A surface that mixes nonpolar and charged side chains poses a problem: a binder has to cover the oily groups without stranding the charges away from water. The site on the HTH-type transcriptional repressor NsrR, from Pseudomonadota, was such a surface, built mostly from helices. All structures and outcomes here were computed predictions, and none was confirmed by experiment.

Target sequence: MRLSVQTDYALRTLMYLAAHKGQHSITEIARQYGISKNHLMKVAQRLAAEGFVDSVRGRSGGLLLNQPADKINVGHVVRTFEELGGFVECFNAADGGCIVTPVCGLRHVLADGVEAFLRHLDGFTLADLVGDKAQFISVWE

Starting minibinder, 65 residues: SSPAEELFEIVDALFEVARERRPGDEVERLRREFESVRRNGRNSPNAFLELFNIFFSLLRILISS

Computed backbone of the complex, before any changes:
Amino acid sequence: MRLSVQTDYALRTLMYLAAHKGQHSITEIARQYGISKNHLMKVAQRLAAEGFVDSVRGRSGGLLLNQPADKINVGHVVRTFEELGGFVECFNAADGGCIVTPVCGLRHVLADGVEAFLRHLDGFTLADLVGDKAQFISVWE
Amino acid sequence: SSPAEELFEIVDALFEVARERRPGDEVERLRREFESVRRNGRNSPNAFLELFNIFFSLLRILISS
Repeated sequence: MRLSVQTDYALRTLMYLAAHKGQHSITEIARQYGISKNHLMKVAQRLAAEGFVDSVRGRSGGLLLNQPADKINVGHVVRTFEELGGFVECFNAADGGCIVTPVCGLRHVLADGVEAFLRHLDGFTLADLVGDKAQFISVWE
Repeated sequence: SSPAEELFEIVDALFEVARERRPGDEVERLRREFESVRRNGRNSPNAFLELFNIFFSLLRILISS
């Protein structure tokens, strides 16, 4: 579960920057989401290291996207922050090392689920998440 | 069926398995969260993050011994 928290904070940070064009401080973003400034600082450092944001120092400093929101692929962000290959490999492991033996009859559904989820996310950009994306949301009734 | 509908069906299938093999309060809490995402997700920028967290929380339950 720890991995999902980092990805969650990364996506929230990116969505905030996309929705509120320009430069925003870590303090501002942490306040908006009600999350720890220390946790967000670590996520912001990784977002900068992975090439999603620029960090500007100083009194007027903050974070900003380093590319247009419609060029940031959501599936790419998730793959960057999660190591999902381990789950897929575990599902396809030979019987000697299979940790999913108790759910072995569902191995194909689980592997298909991970791949389908990532493939679905590959169809979205950051701009899609912060705009009016009725297509994704409209199936939720 | 849409890509989003496909994800929804997969998560439903995982819930049926989780309720059968790992019944408990955590699975039922996750189910309530999933229903909330289904009901309210059309207006939430976080709906996809919640679905992601639900999906991998179920996976972790199912593969843990």

A script chose the replacements, and each variant was built on and compared with the baseline, the best design up to that point. The starting design could not be placed reliably on the target.

The first variant shortened two leucines in binder helix 3 with L49A and L62A. Neither had assignable contacts beforehand. It ranked lower and was dropped. Its placement was also uncertain, so no contacts could explain the loss.

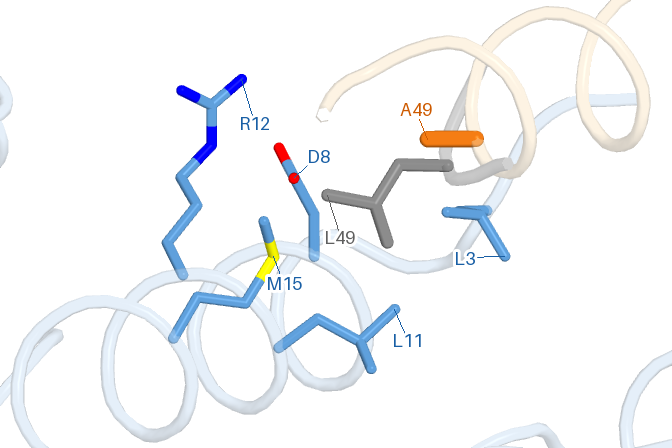
L49A is shown near target Leu11 and Arg12, with the old side chain gray, the new one orange and target residues blue. The close-ups each come from a single predicted structure, whose polar contacts are dashed; the description keeps to bonds found in a majority of the models.

E6T replaced a glutamate in helix 1 of the still unplaced binder. Predicted binding was stronger, and this became the baseline. The binder now had a defined position, with its Thr6 against target His120. A short, uncharged side chain probably sat more easily beside that ring than a long, strongly hydrated one.

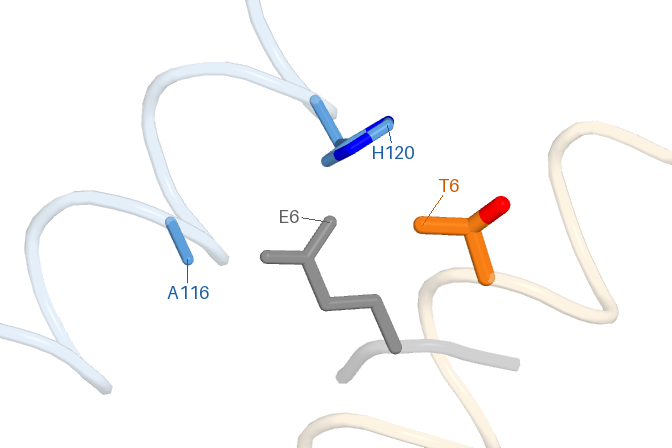
E6T is shown with target Ala116 and His120.

R21K and R60K exchanged two binder arginines for lysine. Arg21 in helix 1 had touched target Leu106, and Arg60 in helix 3 had touched target Met1. The pair was predicted to diminish binding and was discarded. Reliable placement was lost although the charge was unchanged, suggesting that arginine's flat, hydrogen-bonding head mattered at one or both positions.

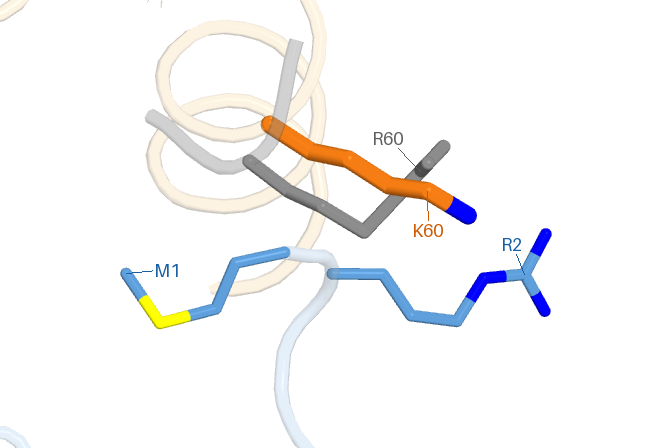
R60K is shown beside target Met1 and Arg2.

Next came L14N and R60F. Binder Leu14, in helix 1, had grazed target Leu110, while binder Arg60 lay against target Met1. The result was a predicted loss, and the baseline stayed. Again the complex had no dependable arrangement. A polar amide facing leucine, or the removal of the arginine, could have been responsible.

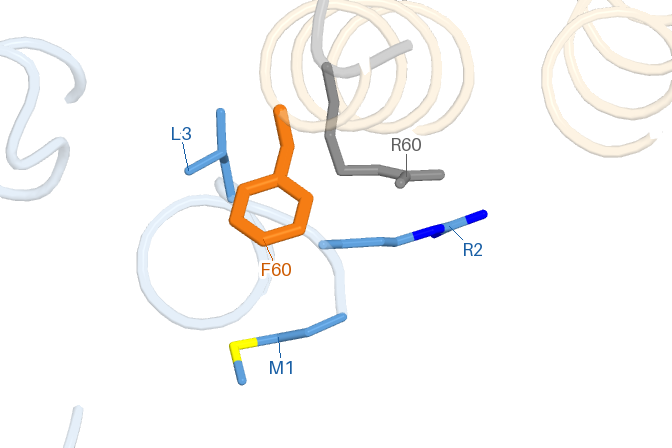
R60F is shown with target Met1, Arg2 and Leu3.

S2P was paired with L14F. Ser2, in the binder's opening loop, had hydrogen-bonded to the backbone of target Trp140 and touched target Glu141; binder Leu14 had only just reached target Leu110. The variant ranked higher, and both replacements were kept. Pro2 met target His120, Gly123 and Phe124, and Phe14 covered target Leu110 and Gly113. Binder Phe52 picked up target Leu3, while binder Ala4, Arg42 and Ala47 left target Trp140. Glycine leaves a hollow on a helix that a ring could plausibly fill, though the proline's share could not be separated.

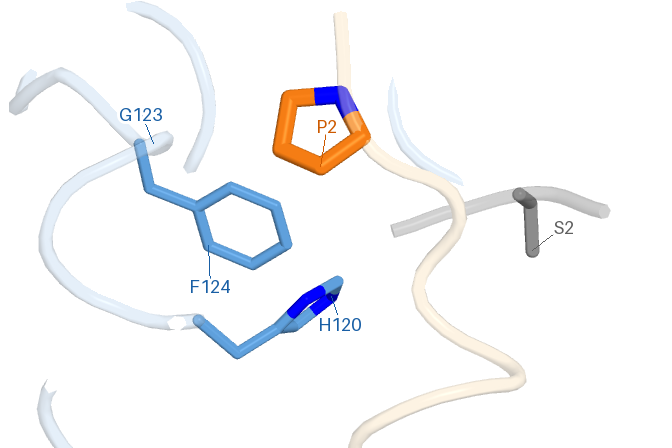
S2P is shown with target His120, Gly123 and Phe124, the old binder laid onto the new pose.

P3N and F55K altered binder helices 1 and 3. The backbone of Pro3 had hydrogen-bonded to target His120, and Phe55 had rested on target Val114 and Phe117. Predicted binding was far weaker, and neither was retained. The binder could no longer be positioned with confidence. Putting a charge on a nonpolar patch was a likely cost, and losing proline's rigidity may have added to it.

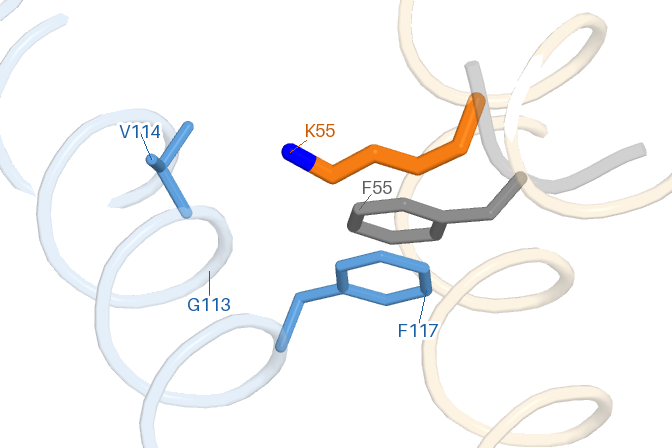
F55K is shown with target Gly113, Val114 and Phe117.

F48L and N53V both fell in binder helix 3. Phe48 had sat among target Leu11, Val74, Leu121, Leu129 and Phe136, whereas Asn53 had skimmed target Leu3 and Asp8. The variant ranked far lower and was set aside. The binder shifted, leaving Leu48 on target Leu121 and Phe124 and Val53 without a consistent partner. Binder Leu59 gained target Phe87, but binder Ile10 lost target Phe117, and binder Leu49 lost target Leu11 and Arg12. In this background, the pair apparently disturbed packing well beyond its own positions.

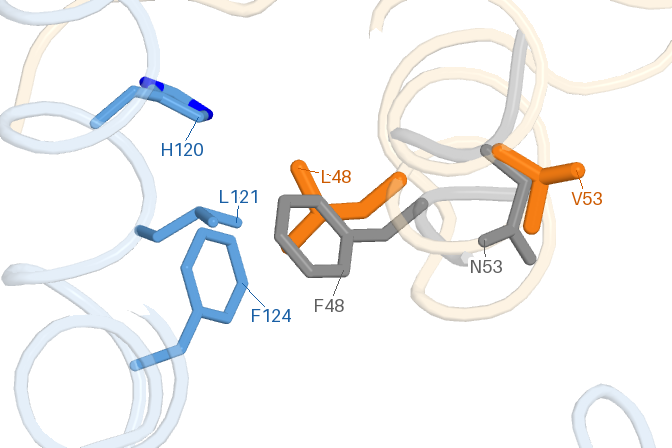
F48L and N53V are shown with target His120, Leu121 and Phe124, the old binder laid onto the new pose.

N46F and L59E changed the same helix. Binder Asn46 had lightly touched target Arg12 and Trp140, and binder Leu59 had leaned on target Leu110 and Val114. A large predicted loss left the baseline in place. Phe46 found target Tyr33 and binder Phe56 gained target Phe117, but Glu59 kept only target Val114. A carboxylate among hydrocarbon side chains was probably costly, although the new ring may also have contributed.

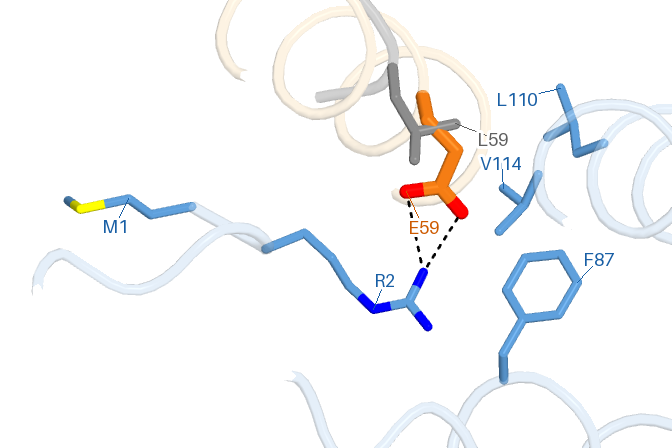
L59E is shown with target Phe87, Leu110 and Val114.

G41N and R42P altered the binder loop before helix 3, where both old residues had brushed target Ile137. The variant ranked lower and was not kept. Asn41 grazed target Gln135, Pro42 had no lasting contact, and the binder moved, bringing its Leu59 onto target Phe87. Removing glycine and adding proline both restrict a backbone, which may have strained the turn.

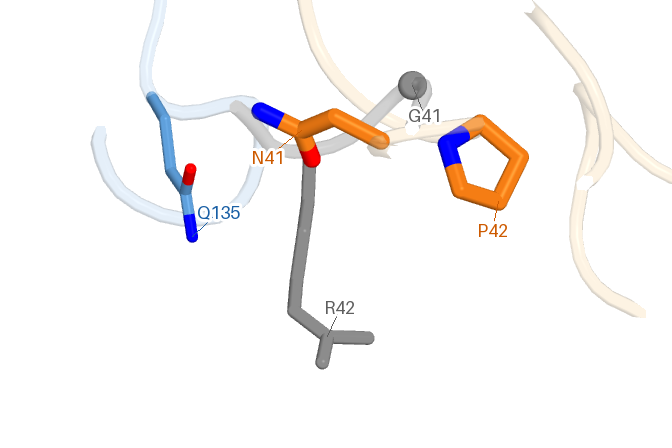
G41N and R42P are shown with target Gln135, the old binder laid onto the new pose.

P2F came with I10T. Binder Pro2 had contacted target His120, Gly123 and Phe124, and Ile10 in helix 1 had covered target Ala116 and Phe117. Together they were predicted to diminish binding greatly and were dropped. Phe2 scarcely reached target Val139, and Thr10 held only target Phe117. Binder Phe48 lost target Leu11, although binder Phe56 and Leu59 gained target Phe117 and Phe87, respectively. Both replaced positions had given up packing, so either could have driven the loss.

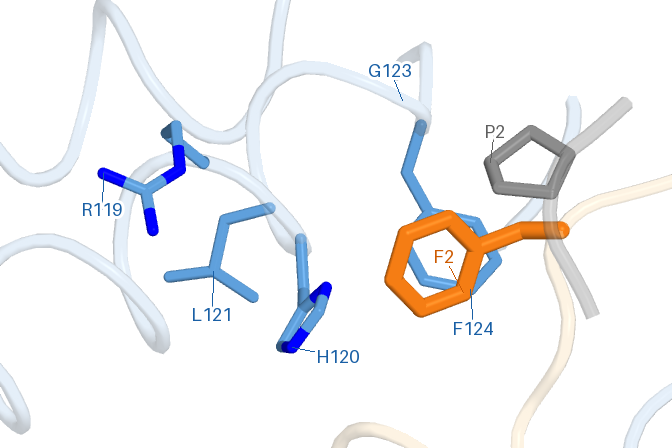
P2F is shown with target His120, Gly123 and Phe124.

F52I was made alone, in binder helix 3, where Phe52 had touched target Leu3, Leu11, Val78, Phe117 and Leu121. It was predicted to boost binding and entered the baseline. Ile52 kept target Leu3, Phe117 and Leu121. Binder Phe48 lost target Leu11 and Val74, but binder Ala4, Arg42 and Ala47 returned to target Trp140. The smaller side chain seemingly let the binder settle toward that tryptophan, trading local contacts for a better overall fit.

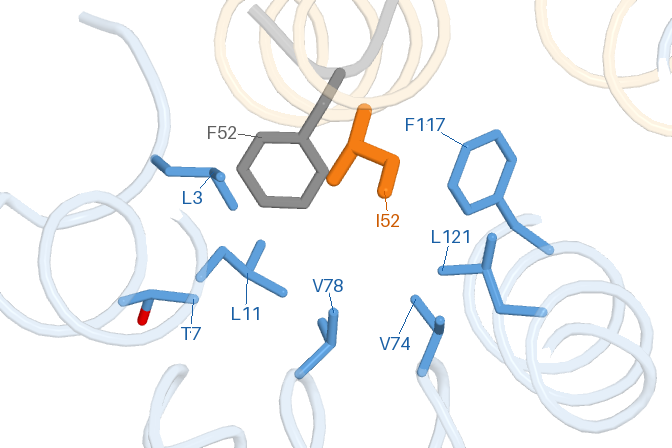
F52I is shown among target Leu3, Leu11, Val78, Phe117 and Leu121.

F55W and L59F enlarged two side chains on binder helix 3. Phe55 had lain on target Val114 and Phe117, and Leu59 on target Phe87 and Val114. The variant ranked far lower and was rejected. Both new rings kept those partners, and Phe59 added target Leu110, so local contacts did not explain the result. Farther off, binder Arg42 lost target Trp140 and its salt bridge to target Glu141, perhaps because the added bulk levered that loop away.

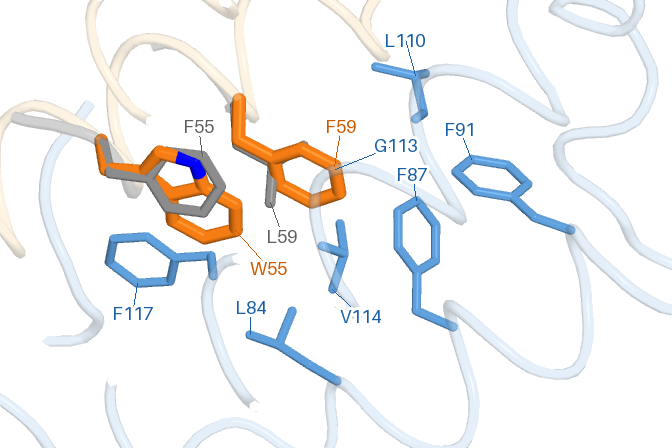
F55W and L59F are shown with target Phe87, Leu110, Val114 and Phe117.

E16S and L49V followed. Glu16 in binder helix 1 had no regular partner, while Leu49 in helix 3 had touched target Leu11 and Arg12. This was a predicted gain, and both were carried forward. Ser16 stayed off the target, and Val49 added target Met15 to the earlier partners. Binder Pro45 reached target Phe136 and binder Asn46 hydrogen-bonded to target Arg12, though binder Arg42 stopped packing against target Glu141. The shorter valine may have let helix 3 approach more closely, but its effect was not isolated.

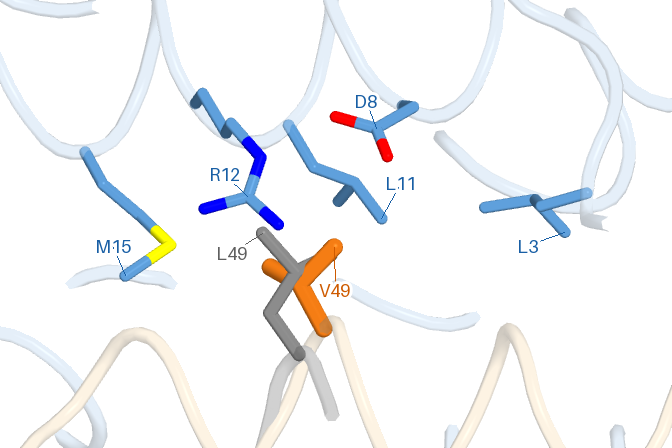
L49V is shown with target Leu11, Arg12 and Met15.

R38E and A47V changed two binder neighbours of target Trp140: Arg38 in helix 2 had grazed it, and Ala47 in helix 3 had rested against it. Predicted binding was essentially unchanged, so the baseline stayed. Neither new residue held a contact, and the binder shifted. Its Pro3, Ile10 and Leu62 gained target Phe124, Gly113 and Val103, respectively, while its Pro2, Ala4 and Phe8 lost target Gly123, Val139 and Trp140. These changes may have roughly cancelled.

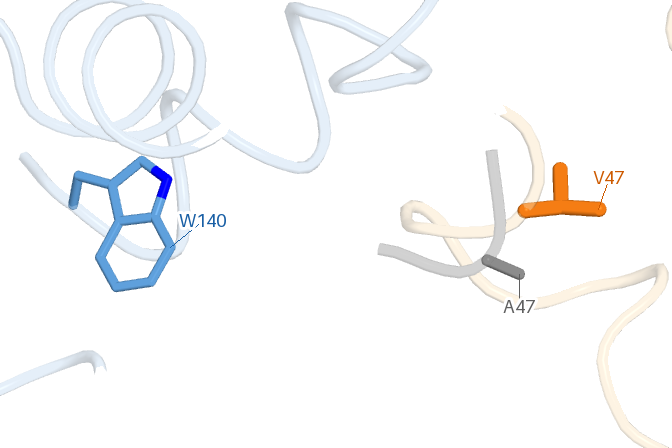
A47V is shown beside target Trp140.

N46E was combined with F48L in binder helix 3. Asn46 had hydrogen-bonded to target Arg12, and Phe48 by now lay against target Leu121, Phe124, Leu129 and Trp140. The variant ranked higher and became the baseline. Glu46 had no persistent contact, so a salt bridge could not be credited. Leu48 met target Phe124, Phe136 and Trp140. Binder Ile10 gained target Gly113 and binder Pro45 gained target Leu129, while binder Pro2, Ala4 and Val37 lost target Gly123, Val139 and Trp140, respectively. F48L had earlier been part of a large predicted loss; its changed surroundings since F52I, or its different companion, might explain the reversal.

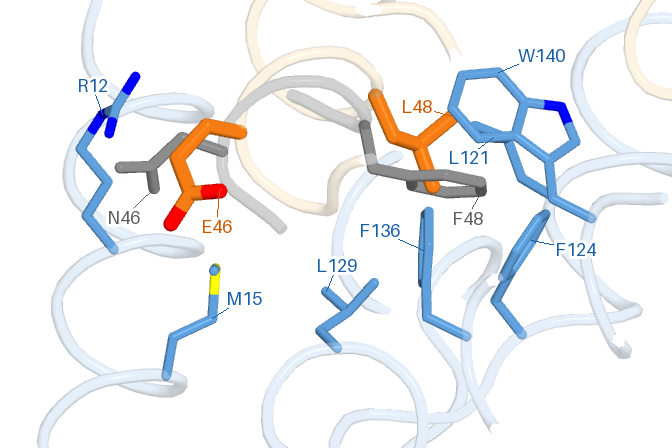
N46E and F48L are shown with target Arg12, Phe124, Phe136 and Trp140.

R22A was paired with N53V. Arg22, in a binder loop, had touched target Pro102, and Asn53 in helix 3 had skimmed target Ser4 and Asp8. Predicted binding was stronger, and both were kept. Ala22 made no stable contact, while Val53 sat against target Asp8. Binder Leu59 left target Phe87 and, with binder Leu62, closed onto target Leu110. Helix 3 may have seated better, though neither replacement could be credited alone. F48L and N53V, once unfavorable together, now coexisted in the baseline.

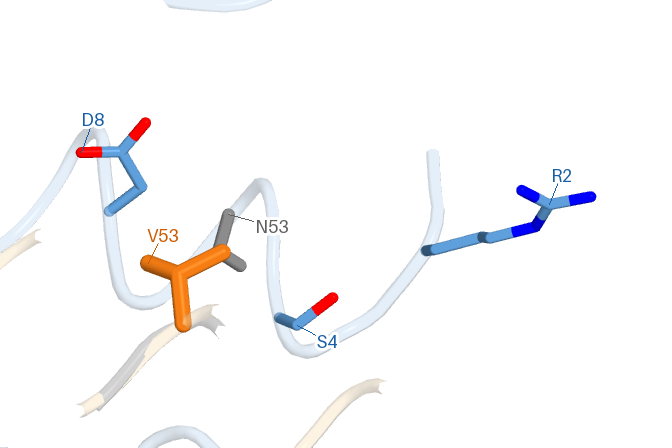
N53V is shown with target Arg2, Ser4 and Asp8.

That variant was the best overall, ranking far higher than the start and having a confidently predicted interface. It carried S2P, E6T, L14F, E16S, R22A, N46E, F48L, L49V, F52I and N53V.

Final sequence: SPPAETLFEIVDAFFSVARERAPGDEVERLRREFESVRRNGRNSPEALVELIVIFFSLLRILISS

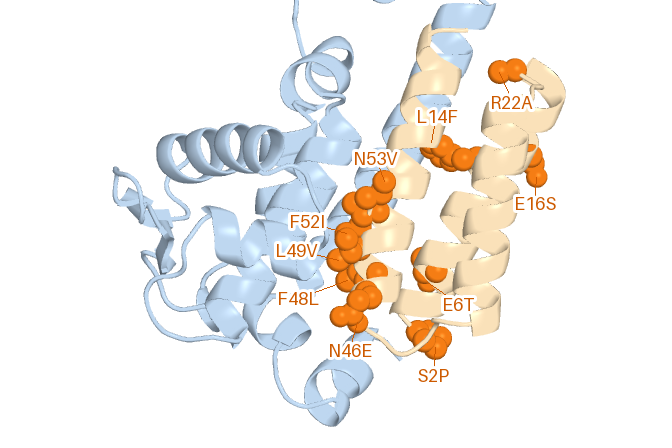
The final complex is shown with the target pale blue, the binder pale orange and side chains that differ from the start as orange spheres.

For this target, the predictions favored a continuous nonpolar face on binder helices 1 and 3. Binder Leu7, Ile10, Val11, Leu51, Ile52, Phe55 and Phe56 surrounded target Phe117. Binder Phe14, Leu59 and Leu62 covered the patch around target Leu110, and binder Pro45 and Leu48 covered that around target Phe136. Size had to suit the position: the favored designs had a ring at binder position 14, over target Gly113, but compact aliphatic side chains at 49 and 52 and, once those were present, at 48 and 53.

At the edges, the predictions favored binder Pro2 and a small, neutral Thr6 against target His120. Binder Arg60 formed a salt bridge with target Glu82, binder Ser57 hydrogen-bonded to target Ser4, and binder Ala4 and Arg42 held target Trp140 through backbone hydrogen bonds.

The binder changes to avoid, as predicted, were polar or charged residues at 10, 14, 55 and 59, extra bulk at 55 and 59, a stiffer loop at 41 and 42, and removal of Arg60. Each of these cautions came from paired replacements, so they were less certain than the preferences for Thr6 and Ile52, which were tested singly.